Mutations in an antibody Fv modelled against a Streptomyces ASCH domain-containing protein

The starting design was an antibody Fv with no reliably defined position on its target, an ASCH domain-containing protein from Streptomyces. All structures and effects on binding described here came from a structure prediction model, not from experiment.

Target sequence: MTMTSIEPVFEIDGQRYEAGDRVRFPRAATRKDRARIYEITEAGPDGITAEVDGCRYQLSRGDIAAIGIVHADQK

Starting design: VH: QVQLVQSGAEVKKPGASVKVSCKAFGYTFIYYYIHWVRQAPGQGLEWVGWIFIHDGDINYAQKFQGRVTMTRDTSISTAYMELSRLRSDDTAVYYCARARQWLMNLDIWGQGTMVTVSS VL: DIQMTQSPSSVSASVGDRVTIACRASESVGAYLNWYQQRPGKAPQLLIYAANTLHSGVPSRFSGSGSGTDFTLTINSLQPEDFATYYCQQRHSGPHTFGGGTKLEIK

In silico complex, binder last:
């Protein structure tokens, strides 16, 4: 089995995102999708997998640049 | 292999209705929007509306509100657009197109369905 | 509704030329602008989304720029297959209106 050295982190605009993070997409096309909170299930340099309501979505770096990403939770 | 295949051409009289189908192949149908866009002969593209396949949510251009109905049947991966009270200026090619949930970029288009409305 | 105005309505050019096509929105659409190519008798095809991101498989001679109200599509070395009609579309708010199109013709 070959382990990859890919960091399990997505970074954009100085912000880091990893599996378990809750996020929103503030520039998504509809108000409904801007309000939804997604959980990141996988992250890497080239993008993320996000989940909501049992549906999994793969989002590339280009996709995320277009729709934005912010942390949904504050501690 | 990803494609949208639309129903065949229709000829209708003024006052009738038409229902165009759009069958999806090669991708997970419920994750996407289907937009409907029309093009009158020699004219540009006109957005009619969208349906989100997952939950059936709709958004129609105001011009078509009250005359258009967009539906889907997820069991056969098919979207529908029905336009009622047809008039001659509804003569156009009607396209269905797929959009990503967040981007609304129309990345896969059907072949188009010519609807002709004539007396 | 946000109106989208394209200019010119047609342009005549030769293979190898650099061509620019403008799209102007009646109010700000941010970067929420798509470009489509439609060859005669065919359905439109996505070229660019989010103002400047090339769709998969689109040649690098195509580029998009702009934000807010003013957008440009550029073709850097025109090829025979590029003679088509080009449409912008805003997706900032519904209705997701298209521009009137720019027909690119061979000189």

Binder residues are marked HC (heavy chain) or LC (light chain) and numbered sequentially along each chain. Each design was made from, and compared with, the best so far, called the reference.

HC Tyr33Arg/Leu103Pro was predicted to be harmful. Neither the start nor this design, altered in CDR-H1 and CDR-H3, could be placed with confidence, so contacts could not explain the result.

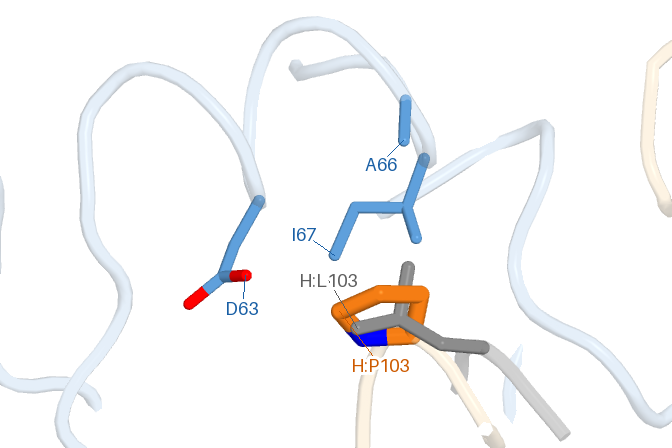
HC Leu103Pro is shown with the old side chain gray, the new one orange, and target Asp63, Ala66 and Ile67 blue. Each close-up shows one of several predicted models, with close polar atoms joined by dashes; the text goes by what most predictions agree on, which may be fewer bonds.

HC Leu103Asn/LC Arg91Phe was also disfavored by the calculation. It made CDR-H3 more polar and removed a charge from CDR-L3, but the placement stayed uncertain and the start remained the reference.

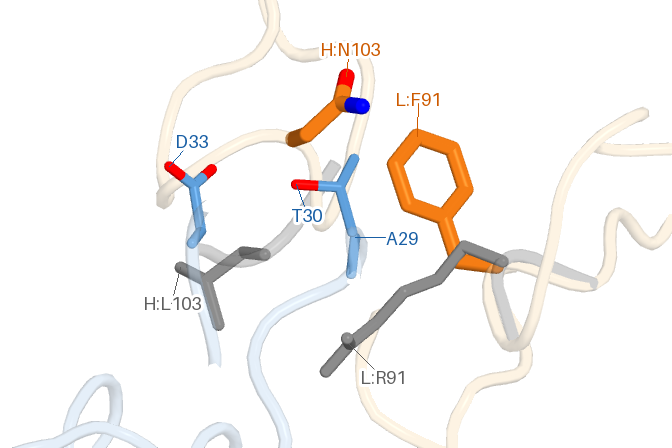
HC Leu103Asn/LC Arg91Phe is shown with target Ala29, Thr30 and Asp33, the old binder overlaid on the new pose.

HC Gln101Lys was expected to help and became the reference. The Fv now took a defined position, with this CDR-H3 lysine lying against target Asp33, Tyr38 and Tyr57 and forming a salt bridge to Asp33. Lysine plausibly suited the site because its hydrocarbon stem can rest on aromatic rings while its tip pairs with an acid.

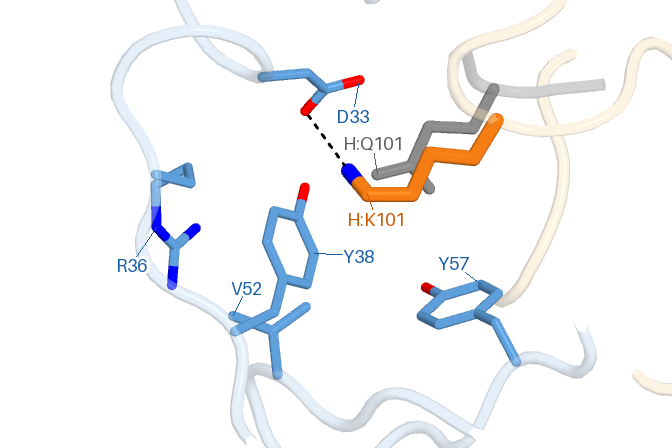
HC Gln101Lys is shown with target Asp33, Tyr38 and Tyr57.

HC Tyr33His/LC Tyr49Arg was a much poorer predicted binder. In the reference, framework LC Tyr49 hydrogen-bonded to target Asp63, while HC Tyr33 only grazed target Thr30 and Asp33. The defined placement was lost, even though arginine could in principle pair with an aspartate.

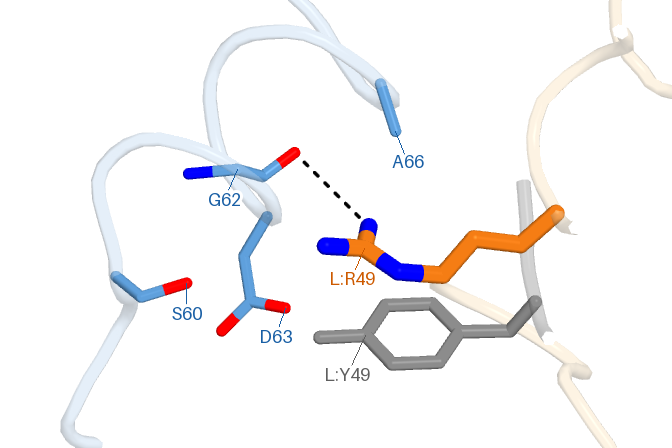
LC Tyr49Arg is shown with target Gly62, Asp63 and Ala66.

With HC Lys101Pro/LC Thr53Leu the modelled interface improved, and both mutations were kept. Proline retained contact with target Tyr57 but gave up Tyr38 and the Asp33 salt bridge, and HC Trp102 also stopped packing against that aspartate. In exchange, LC Leu53 in CDR-L2 reached target Gly62, where threonine had made no steady contact, and HC Tyr33 gained hydrogen bonds to target Thr30 and Asp33. These gains may have outweighed the losses.

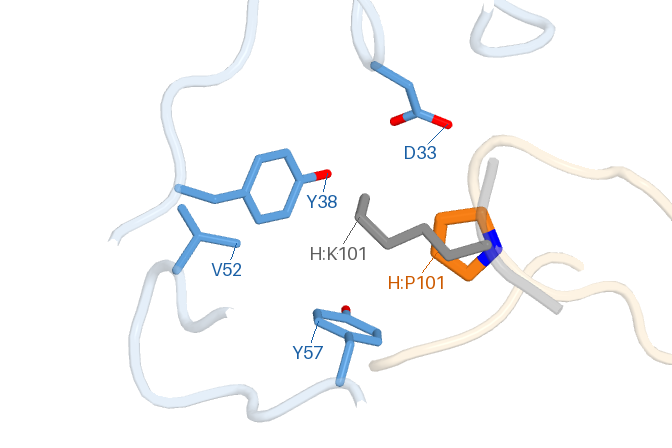
HC Lys101Pro is shown with target Asp33, Tyr38 and Tyr57.

HC Tyr33His/LC Tyr32Phe was expected to hurt. The shorter histidine lost the hydrogen bonds to target Thr30 and Asp33. In CDR-L1, phenylalanine rested on target Arg27 but lacked the hydroxyl that had bonded to the Ala66 backbone. Either loss could have been responsible.

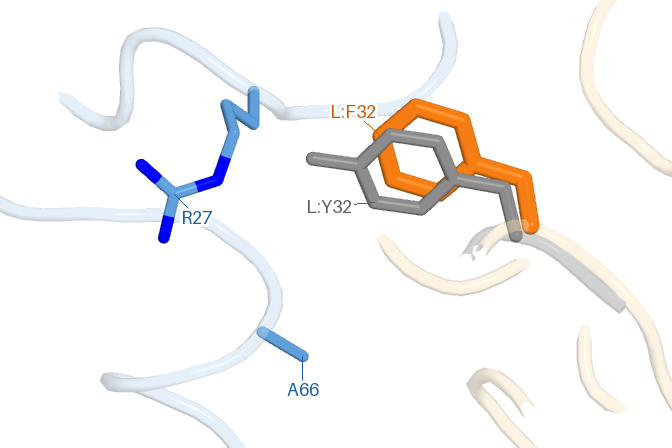
LC Tyr32Phe is shown with target Arg27 and Ala66.

HC Arg100His/Pro101Phe was strongly disfavored by the calculation. It removed the CDR-H3 arginine that formed a salt bridge with target Asp63 and put a bulky ring where proline had met target Tyr57. The Fv no longer had a dependable position.

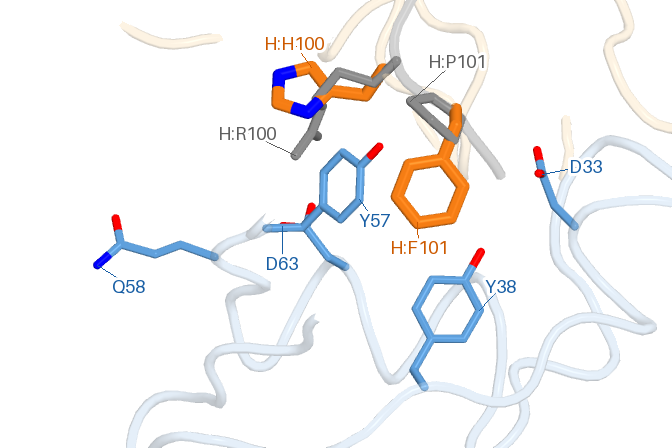
HC Arg100His/Pro101Phe is shown with target Asp33, Tyr38, Tyr57 and Asp63.

HC Pro101Phe/LC Leu53Asn was likewise predicted to be very harmful. The placement became uncertain even with HC Arg100 intact. This suggested that phenylalanine fitted poorly at HC 101, although replacing the leucine beside target Gly62 may also have mattered.

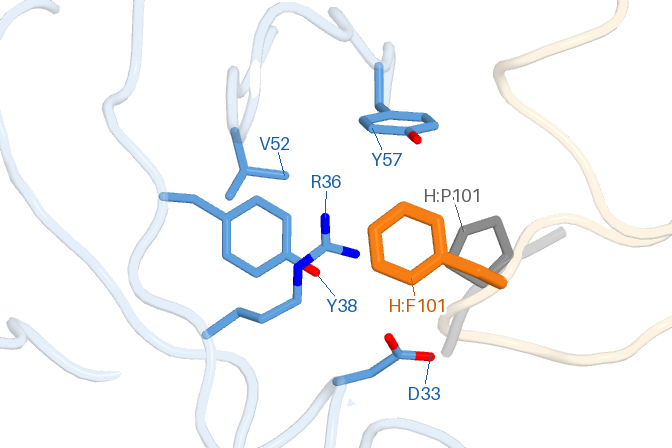
HC Pro101Phe is shown with target Asp33, Arg36, Tyr38 and Tyr57.

HC Pro101Ile/LC Arg91Asn gave a poorer predicted binder. Isoleucine kept the contact with target Tyr57, and LC Tyr32 gained a hydrogen bond to the target Arg27 backbone. However, the short asparagine hardly reached target Ala29, against which arginine had packed, possibly accounting for the decline.

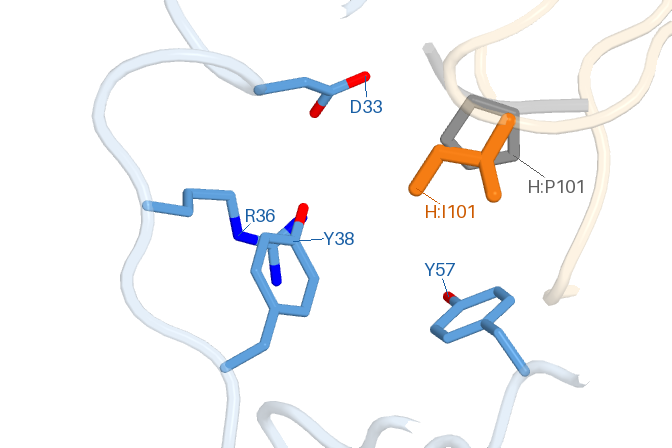
HC Pro101Ile is shown with target Asp33, Tyr38 and Tyr57.

With HC Pro101Ser/Leu103Ile the modelled interface deteriorated sharply. Proline had lain against target Tyr57, and leucine against target Asp63 and Ile67. A small polar residue and a beta-branched one may have disturbed the fit of CDR-H3, but the resulting pose was too uncertain to tell.

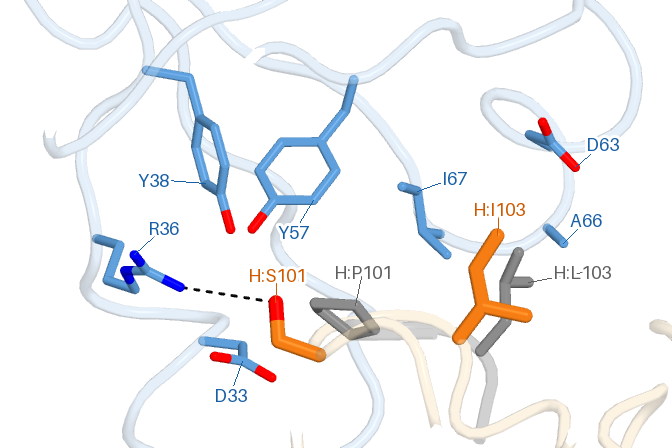
HC Pro101Ser/Leu103Ile is shown with target Tyr57, Asp63 and Ile67.

LC Arg91Tyr/His92Ala was favored by the calculation and carried forward. Tyrosine took over the packing against target Ala29, LC 92 made no steady contact before or after, and LC Tyr32 gained a hydrogen bond to the target Arg27 backbone. A neutral ring may cover alanine's methyl group better than arginine does, though the mutations were not tested separately.

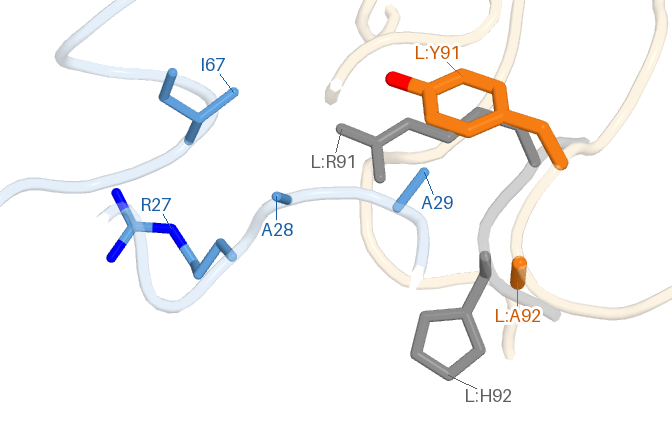
LC Arg91Tyr/His92Ala is shown with target Arg27, Ala28 and Ala29.

HC Trp102Leu was a better predicted binder and became the reference. Leucine kept the packing against target Phe25, Tyr38, Leu59 and Ile67 and the backbone-to-backbone hydrogen bond with Ala29. It lost tryptophan's contacts with target Ala28 and Tyr57 and its hydrogen bonds to Asp33 and Tyr38. The bond from HC Tyr33 to target Asp33 and the salt bridge from HC Asp57 to target Lys32 also disappeared. The contacts alone thus did not explain the gain; perhaps leucine fitted this largely hydrophobic pocket with less strain.

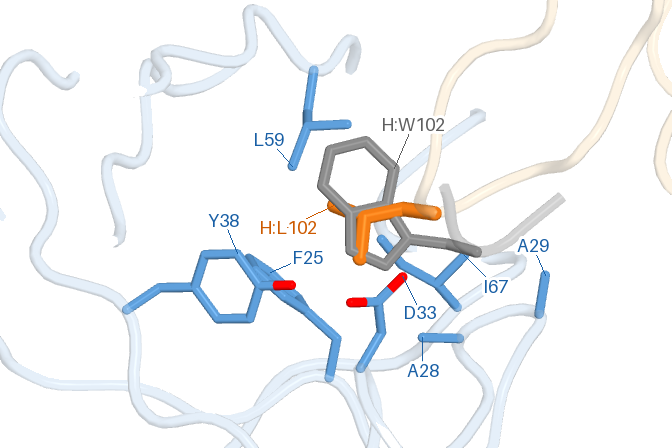
HC Trp102Leu is shown with target Phe25, Tyr38, Leu59 and Ile67.

HC Leu103Asp/LC Tyr49Phe was expected to hurt badly. Aspartate replaced packing against target Asp63 and Ile67 with a negative charge close to Asp63, while phenylalanine lost the hydrogen bond to that same residue. New LC contacts with target Ala66 evidently did not offset the likely repulsion and the missing bond.

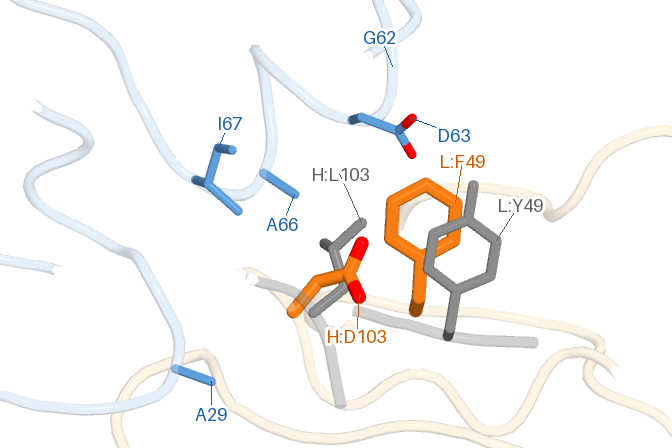
HC Leu103Asp/LC Tyr49Phe is shown with target Gly62, Asp63, Ala66 and Ile67.

HC His54Arg/LC Tyr32Phe was predicted to be harmful. In CDR-H2, arginine still touched target Asp53 but lost histidine's hydrogen bond to its backbone and the contact with target Cys55. Phenylalanine similarly stayed against target Arg27 without bonding to its backbone. Packing alone appeared to be an inadequate substitute at one or both sites.

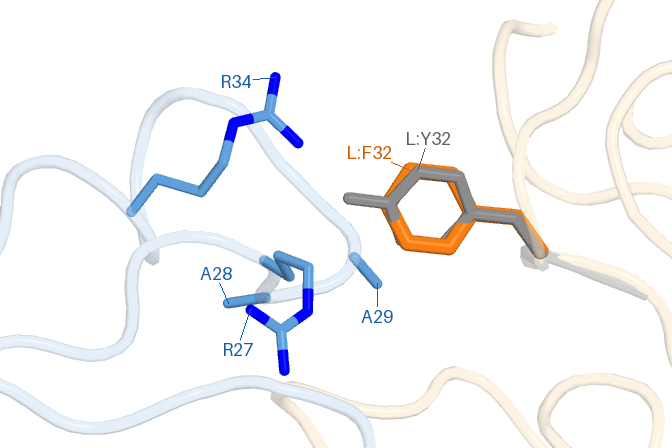
LC Tyr32Phe is shown with target Arg27, Ala29 and Arg34.

With HC Tyr31Asn/Leu102Tyr the modelled interface deteriorated. In CDR-H1, asparagine traded packing against target Arg56 for hydrogen bonds to Arg36, Asp53 and Tyr57. Tyrosine at HC 102 gained target Ala28 and Tyr57 but left Phe25, Asp33 and Tyr38. HC Tyr33 and HC Asp57 also recovered their polar contacts, so poorer packing may have outweighed the added bonds.

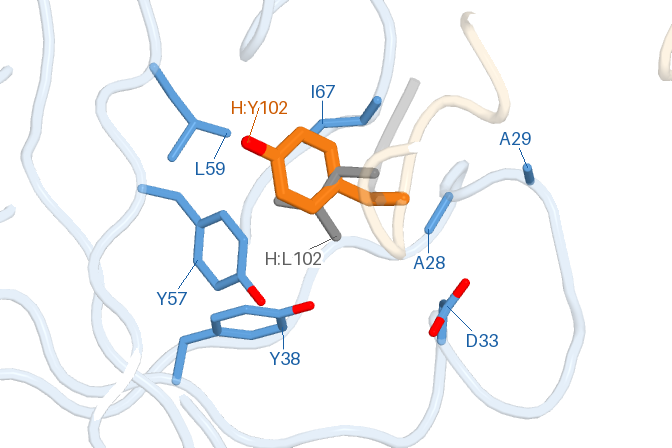
HC Leu102Tyr is shown with target Ala28, Tyr38, Tyr57 and Leu59.

HC Asp57Glu/Leu102Phe was disfavored by the calculation. The longer CDR-H2 acid formed a salt bridge with target Lys32, which aspartate had only brushed. Phenylalanine kept most pocket contacts, losing target Asp33 and adding Ala28 and Tyr57. The result was consistent with a preference for leucine over aromatic rings, without isolating it.

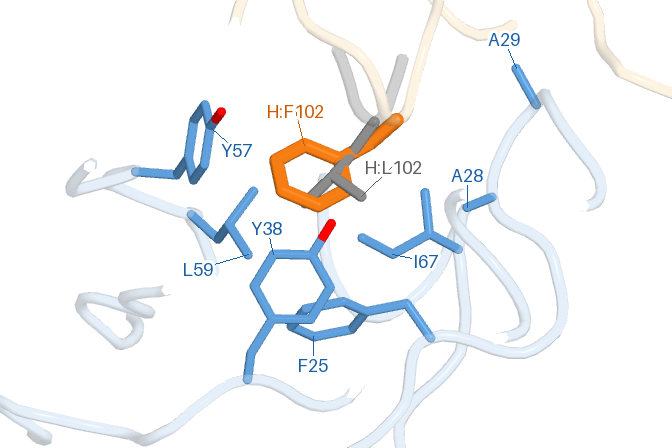
HC Leu102Phe is shown with target Phe25, Tyr38, Tyr57 and Leu59.

HC Tyr31Met/Asp57Ile was predicted to be harmless but brought no gain, and was not kept. Methionine preserved the packing against target Cys55 and Arg56 and added Tyr57, while isoleucine gave up only a marginal contact with target Lys32.

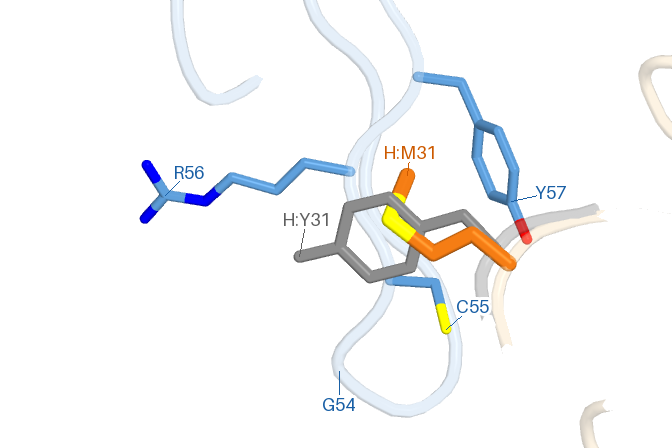
HC Tyr31Met is shown with target Cys55, Arg56 and Tyr57.

HC Pro101Lys was predicted to be helpful and was adopted. Lysine kept the contact with target Tyr57 and restored the Asp33 salt bridge, and HC Tyr31 gained a hydrogen bond to target Arg56. These apparently outweighed the nearby positive charge of target Arg36. The earlier gain from HC Lys101Pro/LC Thr53Leu may therefore have come from the leucine, although other residues had since changed.

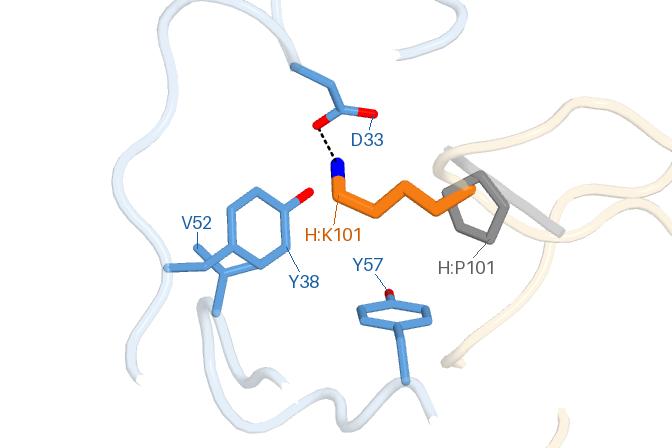
HC Pro101Lys is shown with target Asp33, Tyr38 and Tyr57.

This last design was the best overall, a far better predicted binder than the start, with a confidently modelled interface. It carried HC Gln101Lys/Trp102Leu and LC Thr53Leu/Arg91Tyr/His92Ala.

Final design: VH: QVQLVQSGAEVKKPGASVKVSCKAFGYTFIYYYIHWVRQAPGQGLEWVGWIFIHDGDINYAQKFQGRVTMTRDTSISTAYMELSRLRSDDTAVYYCARARKLLMNLDIWGQGTMVTVSS VL: DIQMTQSPSSVSASVGDRVTIACRASESVGAYLNWYQQRPGKAPQLLIYAANLLHSGVPSRFSGSGSGTDFTLTINSLQPEDFATYYCQQYASGPHTFGGGTKLEIK

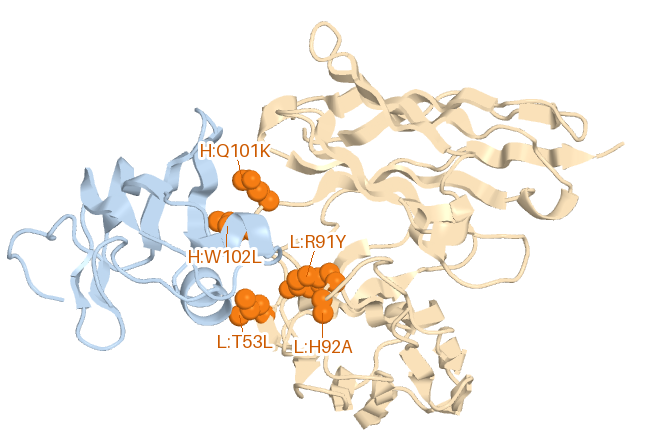
The final complex is shown with the target pale blue, the binder pale orange, and side chains that differ from the start as orange spheres.

Overall, the predictions favored an interface centered on CDR-H3. Single mutations supported lysine at HC 101, paired with target Asp33, and leucine at HC 102, in the pocket of target Phe25, Tyr38, Leu59 and Ile67. Paired mutations suggested, less directly, surrounding target Asp63 with a positive charge at HC 100, leucine at HC 103 and a tyrosine hydroxyl at LC 49. At the edges, the favored designs had HC His54 and LC Tyr32 bonding to the target backbone, LC Tyr91 against target Ala29 and LC Leu53 against target Gly62, while HC 31 and HC 57 tolerated hydrophobic replacements. The predictions argued against aromatic rings at HC 101 or HC 102, an acid at HC 103, and removing the hydroxyls of LC Tyr32 and LC Tyr49.